The binder, a nanobody, covered a largely helical surface on a GTP-binding protein from the Terrabacteria group, where exposed leucine, methionine and phenylalanine side chains lay among charged and polar ones. All structures and binding effects described here were computed, and none was measured.

Target sequence: SMQYTFTTAIDRQLFYQFIMRLPDSVLRLKGFVTFRDLPEVTYEFQYAMGLPEYGIIDKEVPLTIVIIGESLDTNRLRNQLDMIQFT

Starting nanobody: QVQLVESGGRLVQTGGSLRLSCAASGDTFSIYFMGWFRQAPGKEREFVAAIDWSDGDTYYADSVAGRFTISRDNAKNTVALQMNSLKPEDTAIYYCAAKLRYSDGEKEDYWGQGTQVTVSS

Structure prediction before any mutation:
């Protein structure tokens, strides 16, 4: 597994593209993100079995996601997340 | 240190096409992403397109997907944005951007000065 922490609110469309492009080696993803178009809202995001789900939470938490899988290419995944944080 | 110089912005009619170019110079071996952002008057700067320097994967904002194409020329350290089927909503200053990663793990972002694209109705 790997963890990644966003330091700022991120682009919603880029994050969704990242999720939709996740390789088969990724089994689960879970964590918290804030989107730049609605920065006052923190989303709890989950991905499993190819299906993303999300909800809103009302407390401040680290904007950390955890990616769980087999034989993860962590360098490639980290590069993609760095691109999303590119703002 | 990297310098980015955009070119190609101009006035075009709705439905027209335009090609922007961005040349990178300086410490270009550390580049791992290049891309384009845009900012219209009174709006926040928004992502347009990016290309991963190592594998060539491309990323597009939904608003431009299918109309814009980002490409690179490895030999010249340039990136281009081909913009087709232009709409008045595409009017903005377009900024070239690069993300660098150094051998010690430090990361930096660099931005160009911008080039104006105006799409008339």
């Amino acid at each position: 597994s790997m963890q990644y922490t966003f330091t700022t609110a991120i682009d919603r469309q880029l994050f969704y593209q990242f999720i939709m492009r996740l390789p088969d080696s990724v089994l689960r993803l879970k964590g918290f993100v804030t989107f730049r178009d609605l920065p006052e809202v923190t989303y709890e995001f989950q991905y499993a079995m190819g299906l993303p789900e999300y909800g809103i939470i009302d407390k401040e938490v680290p904007l950390t996601i955890v990616i769980i899988g087999e034989s993860l290419d962590t360098n490639r995944l980290r590069n993609q997340l760095d691109m999303i944080q590119f703002t | 240190q990297v310098q980015l110089v955009e070119s190609g912005g101009r006035l075009v009619q709705t439905g027209g096409s335009l090609r922007l170019s961005c040349a990178a110079s300086g410490d270009t071996f550390s580049i791992y992403f290049m891309g384009w952002f845009r900012q219209a008057p009174g709006k926040e700067r928004e992502f347009v397109a990016a290309i991963d320097w190592s594998d060539g994967d491309t990323y597009y904002a939904d608003s431009v997907a299918g109309r814009f194409t980002i490409s690179r020329d490895n030999a010249k350290n340039t990136v281009a944005l081909q913009m087709n089927s232009l709409k008045p909503e595409d009017t903005a200053i377009y900024y070239c951007a690069a993300k660098l990663r150094y051998s010690d793990g430090e990361k930096e972002d660099y931005w160009g000065q911008g080039t104006q694209v105006t799409v008339s109705s």

Residues are numbered sequentially along each chain, not by an antibody scheme. At the start, binder F47 lay against target L14, binder F33 and Y59 against target M83, and binder F37, A97, K99 and D109 around target F86. Salt bridges joined binder D55 and D57 to target R76, and binder K107 to target D82. Each mutant was made from the best design so far, the incumbent, and compared with it.

## Mutant 1

D52G/Y59N, both in CDR2, was predicted to weaken binding greatly. Binder D52 had no steady contact, but Y59 had rested on target R21 and M83 and hydrogen-bonded to target Q80. The mutant could not be placed reliably, perhaps because asparagine lacks the reach of tyrosine.

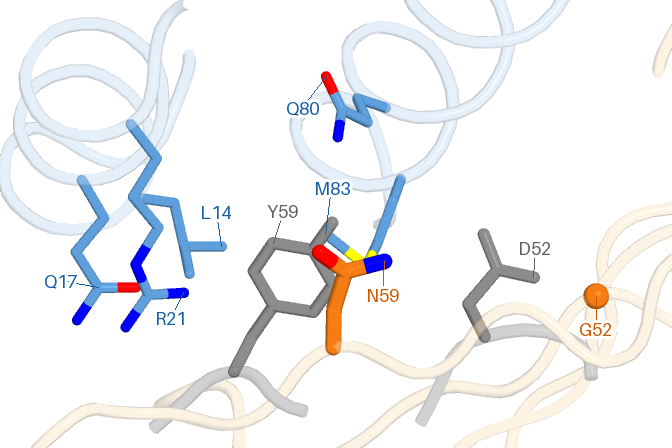
Y59N and D52G near target L14, Q17, R21, Q80 and M83, with old side chains in gray, new ones in orange and target residues in blue. Only one of the repeated predictions is pictured each time, with dashes for its possible hydrogen bonds; only those that persist from model to model count as bonds in the text.

## Mutant 2

F33I/K99F came out far behind in the prediction. F33 in CDR1 had touched target N79 and M83, and K99 in CDR3 had lain against target D82 and F86. No dependable pose emerged. Losing either a flat ring or a positive charge beside an aspartate could have been responsible.

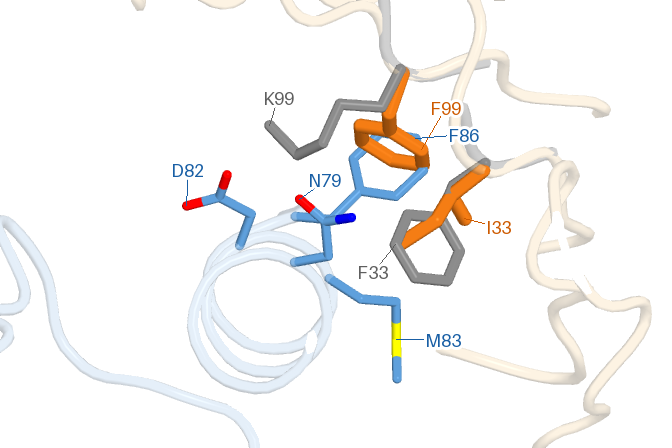
F33I and K99F, overlaid on the earlier pose, with target N79, D82, M83 and F86.

## Mutant 3

R101L was predicted to weaken binding. The CDR3 arginine had hydrogen-bonded to target N79, which a leucine side chain cannot do. That loss was a plausible cause, although the mutant's own contacts were uncertain.

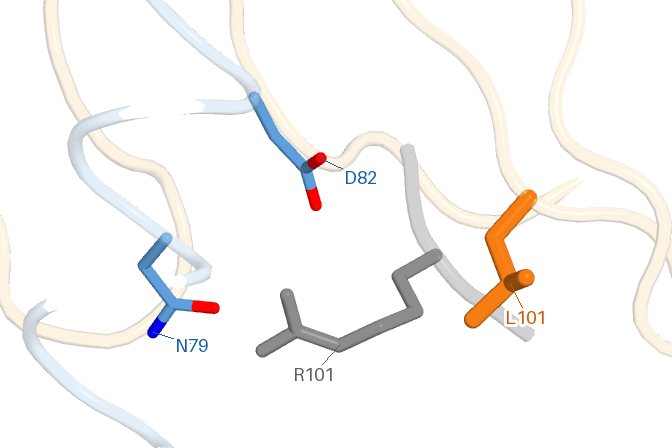
R101L beside target N79 and D82.

## Mutant 4

The prediction put F33E/Y59D far behind. Both binder rings had covered target M83, and the model found no convincing arrangement without them. Two carboxylates, which are costly to remove from water, were probably poor partners for a methionine.

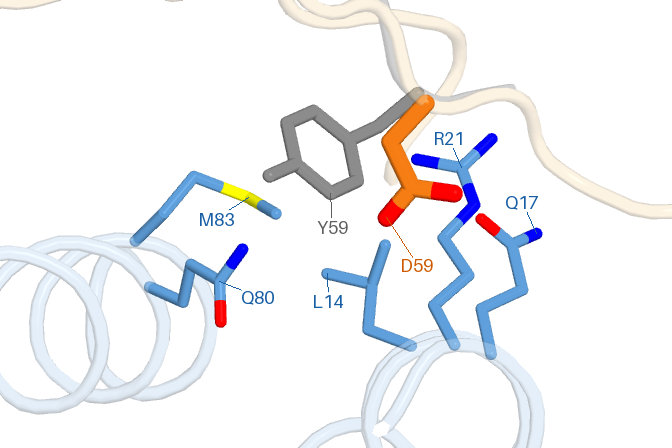
Y59D, overlaid on the earlier pose, with target L14, R21, Q80 and M83.

## Mutant 5

D57A/Y59G was predicted to weaken binding sharply. Alanine removed the charge that had paired with target R76, while glycine removed the whole side chain that had reached target R21, Q80 and M83. The pose became uncertain, and the two losses could not be separated.

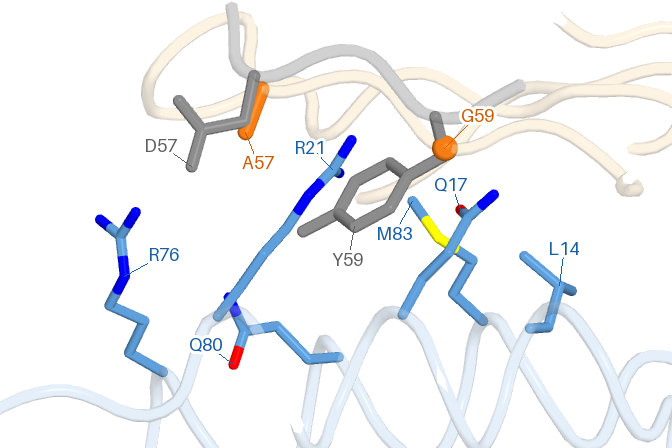
Y59G and D57A with target R21, R76, Q80 and M83.

## Mutant 6

Y59V/R101E fell far behind in the prediction. Valine could not reproduce the tyrosine's hydrogen bond to target Q80, and glutamate reversed the charge of the residue that had bonded to target N79. Repulsion from nearby target D82 was possible, but there was no trustworthy pose to show it.

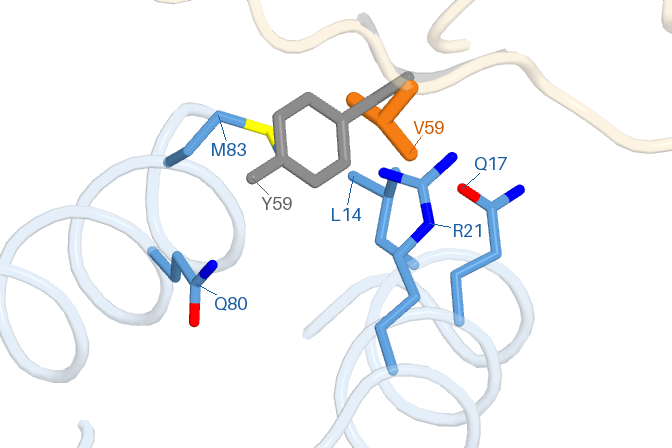
Y59V, overlaid on the earlier pose, near target R21, Q80 and M83.

## Mutant 7

For D55M/Y59R, predicted binding was much weaker. Methionine gave up a salt bridge to target R76, and arginine put a positive charge where tyrosine had leaned on target R21. Either might have hurt, and the binder's placement was unresolved.

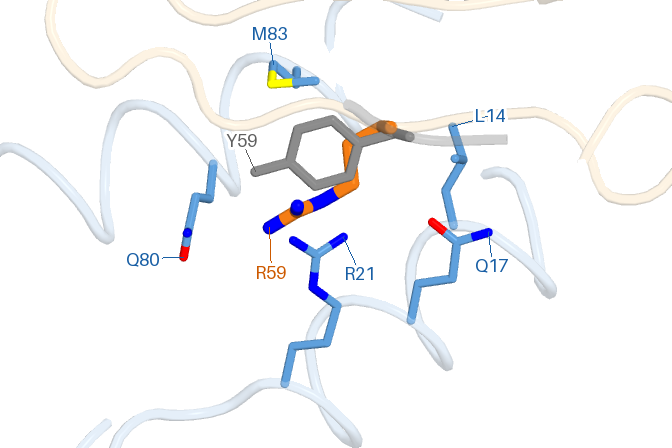
Y59R among target L14, Q17, R21, Q80 and M83.

## Mutant 8

D52G/D55Y was predicted to strengthen binding and became the incumbent. Binder Y55 traded the aspartate's salt bridge with target R76 for packing across target N75, R76 and N79, plausibly because a broad ring can lie along a helix's polar side chains. Binder G52 only grazed target M83, though it may have made room.

The pose also shifted. Binder D57 gained a hydrogen bond to target Q80, binder F47 reached target T87, and binder Y32 met target F86. In exchange, Y32 lost its hydrogen bond to target D82, and both it and binder F33 left target N79.

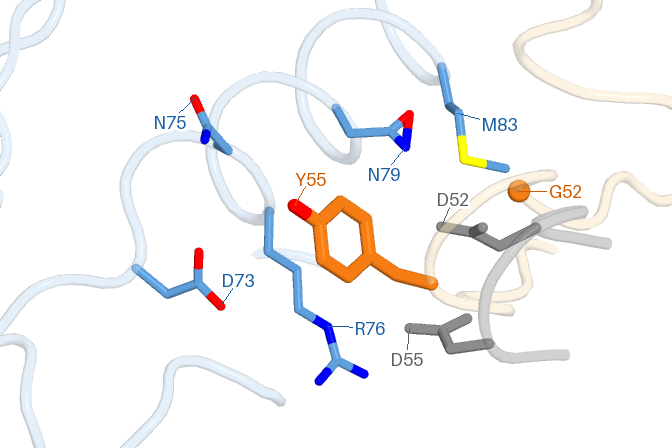
D55Y and D52G with target N75, R76, N79 and M83.

## Mutant 9

Y32P/I51T came out behind the new incumbent in the prediction. In CDR1, Y32 had rested on target F86, whereas proline merely brushed target N79. Binder position 51 had only a marginal contact with target M83 before and after. The lost ring was the more visible explanation, although either edit could have disturbed its loop.

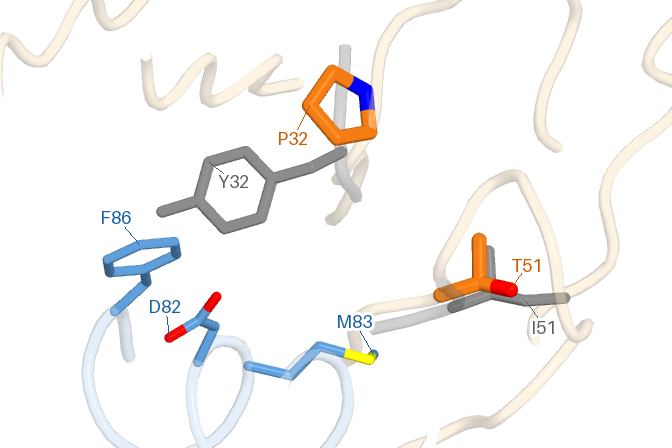
Y32P and I51T near target D82, M83 and F86.

## Mutant 10

I51V/Y55S was predicted to weaken binding substantially. Binder I51 had scarcely reached target M83, while Y55 had spanned target N75, R76 and N79. Serine was probably too small to cover that stretch, though no reliable pose confirmed it.

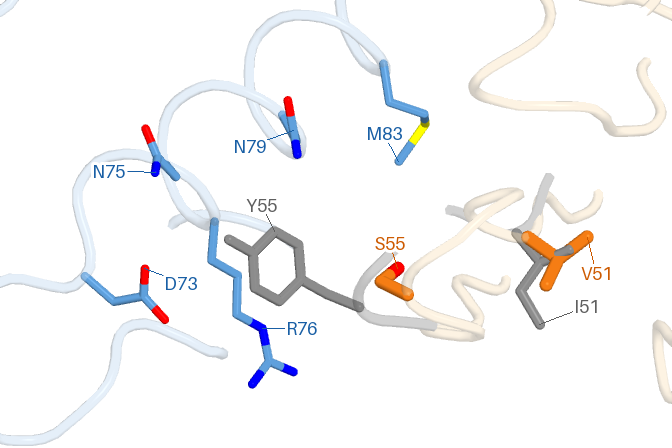
Y55S and I51V with target N75, R76, N79 and M83.

## Mutant 11

Y55D/K107Y trailed the incumbent in the prediction. The restored binder D55 only skimmed target R76 and N79, without its original salt bridge. In CDR3, position 107 went from touching target F86 to packing against and hydrogen-bonding with target D82.

Binder Y32 left target F86 and formed hydrogen bonds to target N79 and D82, while packing was lost between binder D57 and target Q80 and between binder Y59 and target L14. The new bonds apparently did not cover the losses.

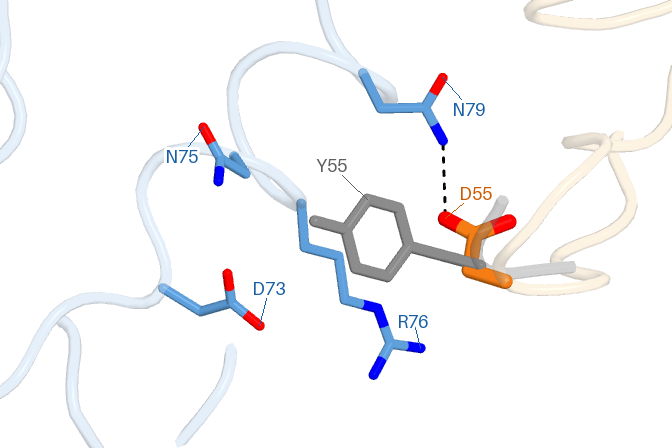
Y55D beside target D73, N75, R76 and N79.

## Mutant 12

The prediction placed Y55G/R101I far behind. These edits stripped away the ring lying on target N75, R76 and N79, along with the salt bridge that binder R101 now made to target D82. With both CDR2 and CDR3 altered, no credible pose remained.

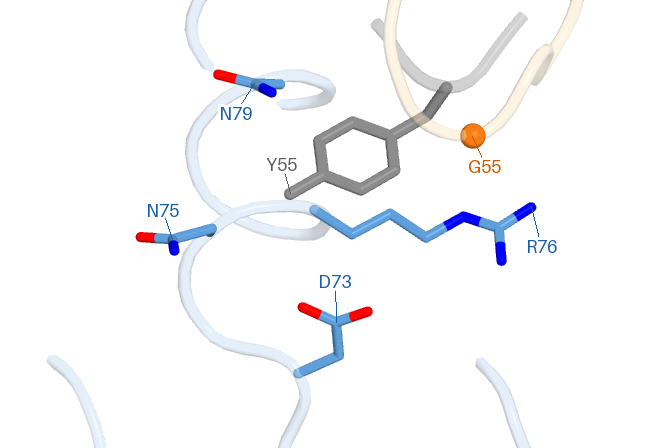
Y55G facing target N75, R76 and N79.

## Mutant 13

Y55D alone was predicted to weaken binding. The aspartate's contacts could not be assigned, but the comparison isolated binder position 55. With G52 present, tyrosine was preferred, suggesting that covering target N75, R76 and N79 was worth more than offering R76 another negative charge.

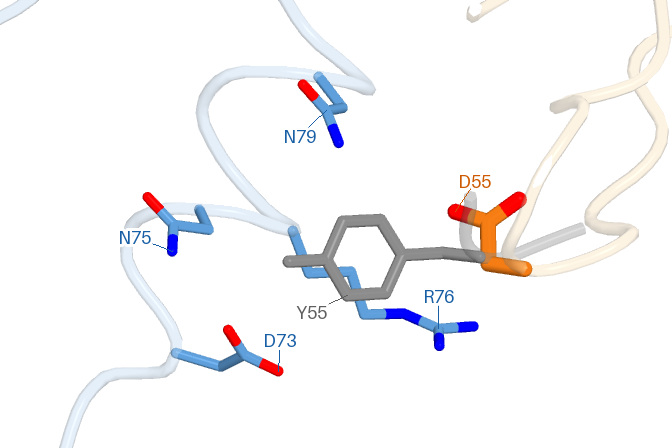
Y55D with target D73, N75, R76 and N79.

## Mutant 14

Y59W left predicted binding about unchanged, so the incumbent stayed. Binder Y59 had been touching target L14, Q17, F18, Q80, M83 and I84, with a hydrogen bond to the Q80 backbone. Tryptophan kept only the packing on L14, Q80 and M83, which may therefore have been the part that mattered. Binder Y32 also exchanged its contact with target F86 for a hydrogen bond to target D82.

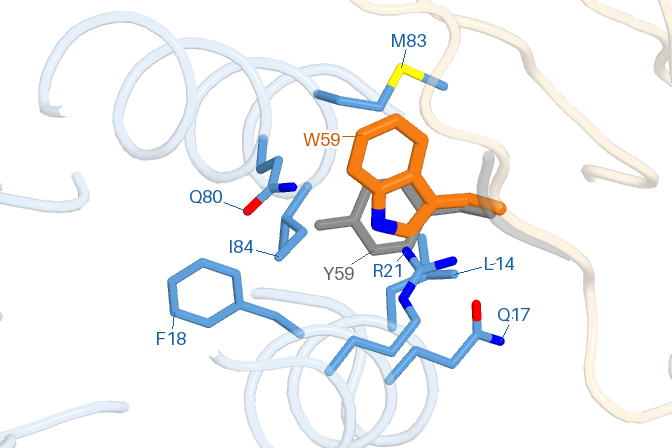
Y59W among target L14, Q17, F18, Q80, M83 and I84.

## Mutant 15

G52E/D57F was predicted to weaken binding severely. Phenylalanine could supply neither binder D57's salt bridge to target R76 nor its hydrogen bond to target Q80. Glutamate added bulk and charge where glycine had sat near target M83. Both were plausible liabilities, and the mutant had no clear pose.

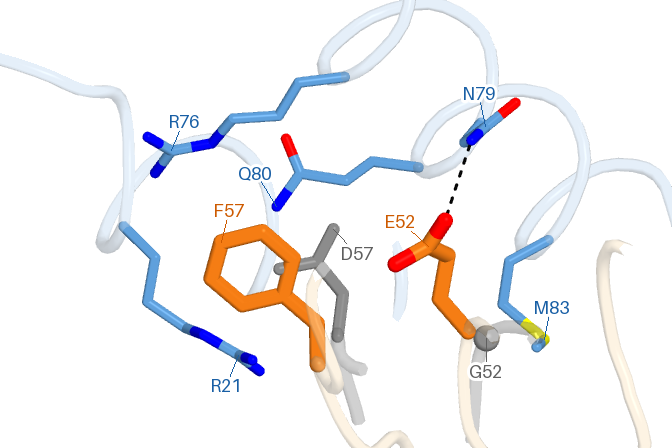
D57F and G52E with target R76, N79, Q80 and M83.

## Mutant 16

Y59K came out ahead in the prediction and was carried forward. Lysine had a smaller footprint than the ring, lying against target L14, Q80 and I84 and hydrogen-bonding to Q80, whose backbone the tyrosine had bonded. A flexible hydrocarbon stem with a polar tip may have suited this mixed surface.

Binder Y32 moved off target F86 to form hydrogen bonds with target N79 and D82. Hydrogen bonds from binder D57 to target Q80 and from the binder T58 backbone to target R21 disappeared, so the contacts did not fully explain the gain.

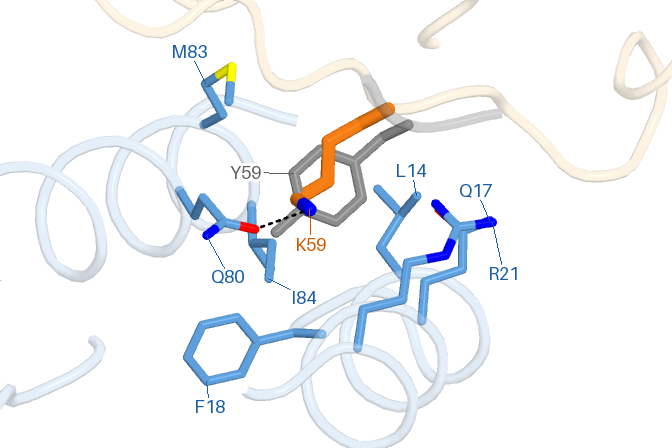
Y59K among target L14, Q17, F18, Q80, M83 and I84.

## Mutant 17

F33I/Y55D landed far behind in the prediction. Binder F33 had spanned target D82, M83 and F86, and Y55 had covered target N75, R76 and N79. No settled pose was found. The drop exceeded that of Y55D alone, hinting that the ring at 33 mattered too, although the incumbents differed.

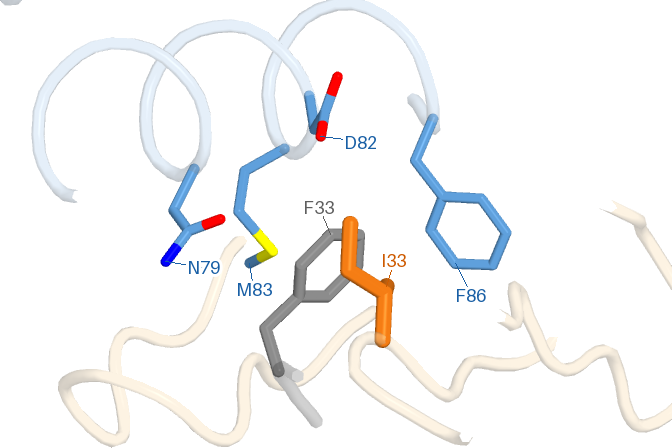
F33I near target N79, D82, M83 and F86.

## Mutant 18

A50W/K107Y was predicted to strengthen binding and took over as the incumbent. In CDR2, A50 had hardly reached target M83, whereas tryptophan lay against it and hydrogen-bonded to the backbone of target F86. Binder Y107 replaced the lysine's salt bridge to target D82 with a hydrogen bond and packed against target D82 and F86. Both rings combine a broad face with a hydrogen-bond donor, which probably suited this patch, but neither edit was tested alone.

Binder D57 regained its hydrogen bond to target Q80 as binder K59 lost its own. Binder F37 left target F86, binder Y32 lost its backbone bond to target N79, and binder R101 came close to the like-charged target R78.

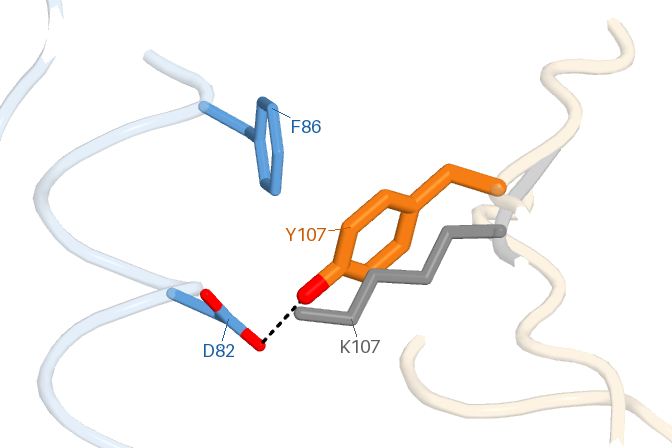
K107Y beside target D82 and F86.

## Mutant 19

With Y55W/Y107E, predicted binding weakened greatly. Tryptophan enlarged the ring that had lain on target N75, R76 and N79, and glutamate replaced the ring on target D82 and F86. Repulsion from D82 was a likely cause, but without a dependable pose a poor tryptophan fit could not be excluded.

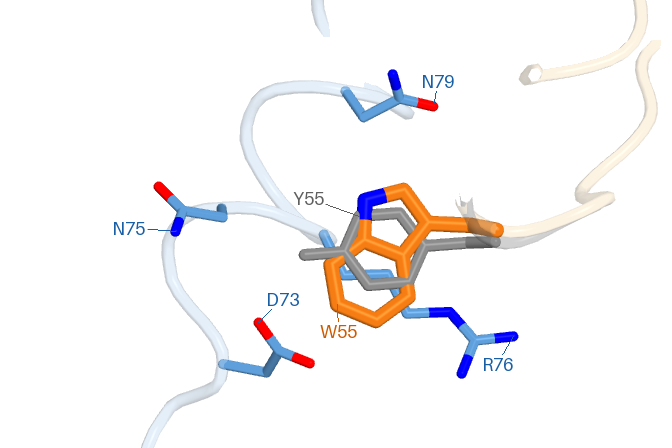
Y55W, overlaid on the earlier pose, with target N75, R76 and N79.

## The resulting design

The best design was mutant 18, which carried A50W/D52G/D55Y/Y59K/K107Y. It came out far ahead of the starting nanobody in the prediction, and its interface was modelled with moderate confidence.

Final sequence: QVQLVESGGRLVQTGGSLRLSCAASGDTFSIYFMGWFRQAPGKEREFVAWIGWSYGDTKYADSVAGRFTISRDNAKNTVALQMNSLKPEDTAIYYCAAKLRYSDGEYEDYWGQGTQVTVSS

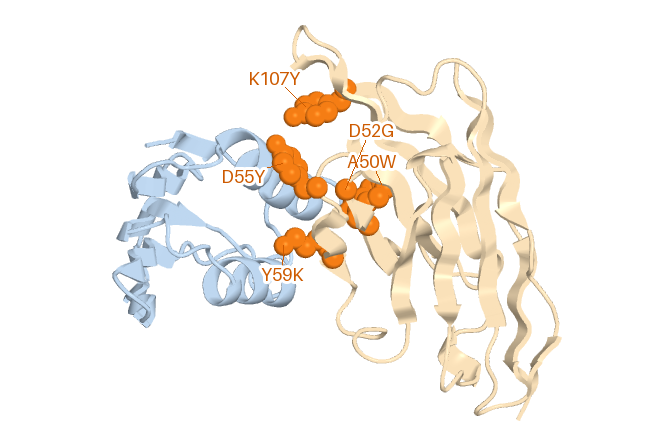
The whole final complex, with the target in pale blue, the binder in pale orange and the side chains that differ from the start as orange spheres.

## What the target wants

The predictions favored aromatic cover over target D82, M83 and F86, supplied by binder F33, W50 and Y107, with Y32 and K99 alongside. Against target N75, R76 and N79 they favored tyrosine at binder position 55, which arrived together with glycine at 52. Binder D57 provided the acid for target R76 and a hydrogen bond to target Q80. At binder position 59, a side chain long enough to reach target L14, Q80 and M83 did best, with lysine ahead of tyrosine and tryptophan about level with tyrosine. Single edits supported Y55, K59 and R101, although R101 was tested before it came to lie near target R78. The other preferences rested on paired edits or contacts.

The predictions argued against small or acidic residues at binder positions 55 and 59, removing the rings at 32 and 33, losing the acid at 57, and placing glutamate at 33, 52, 101 or 107, near target D82 and M83. Most of these warnings also came from paired edits. Size alone was no assurance, since the mutants carrying R59 or W55 both fell far behind. Overall, the predictions favored side chains that could lie across this helical surface while still offering it a polar group.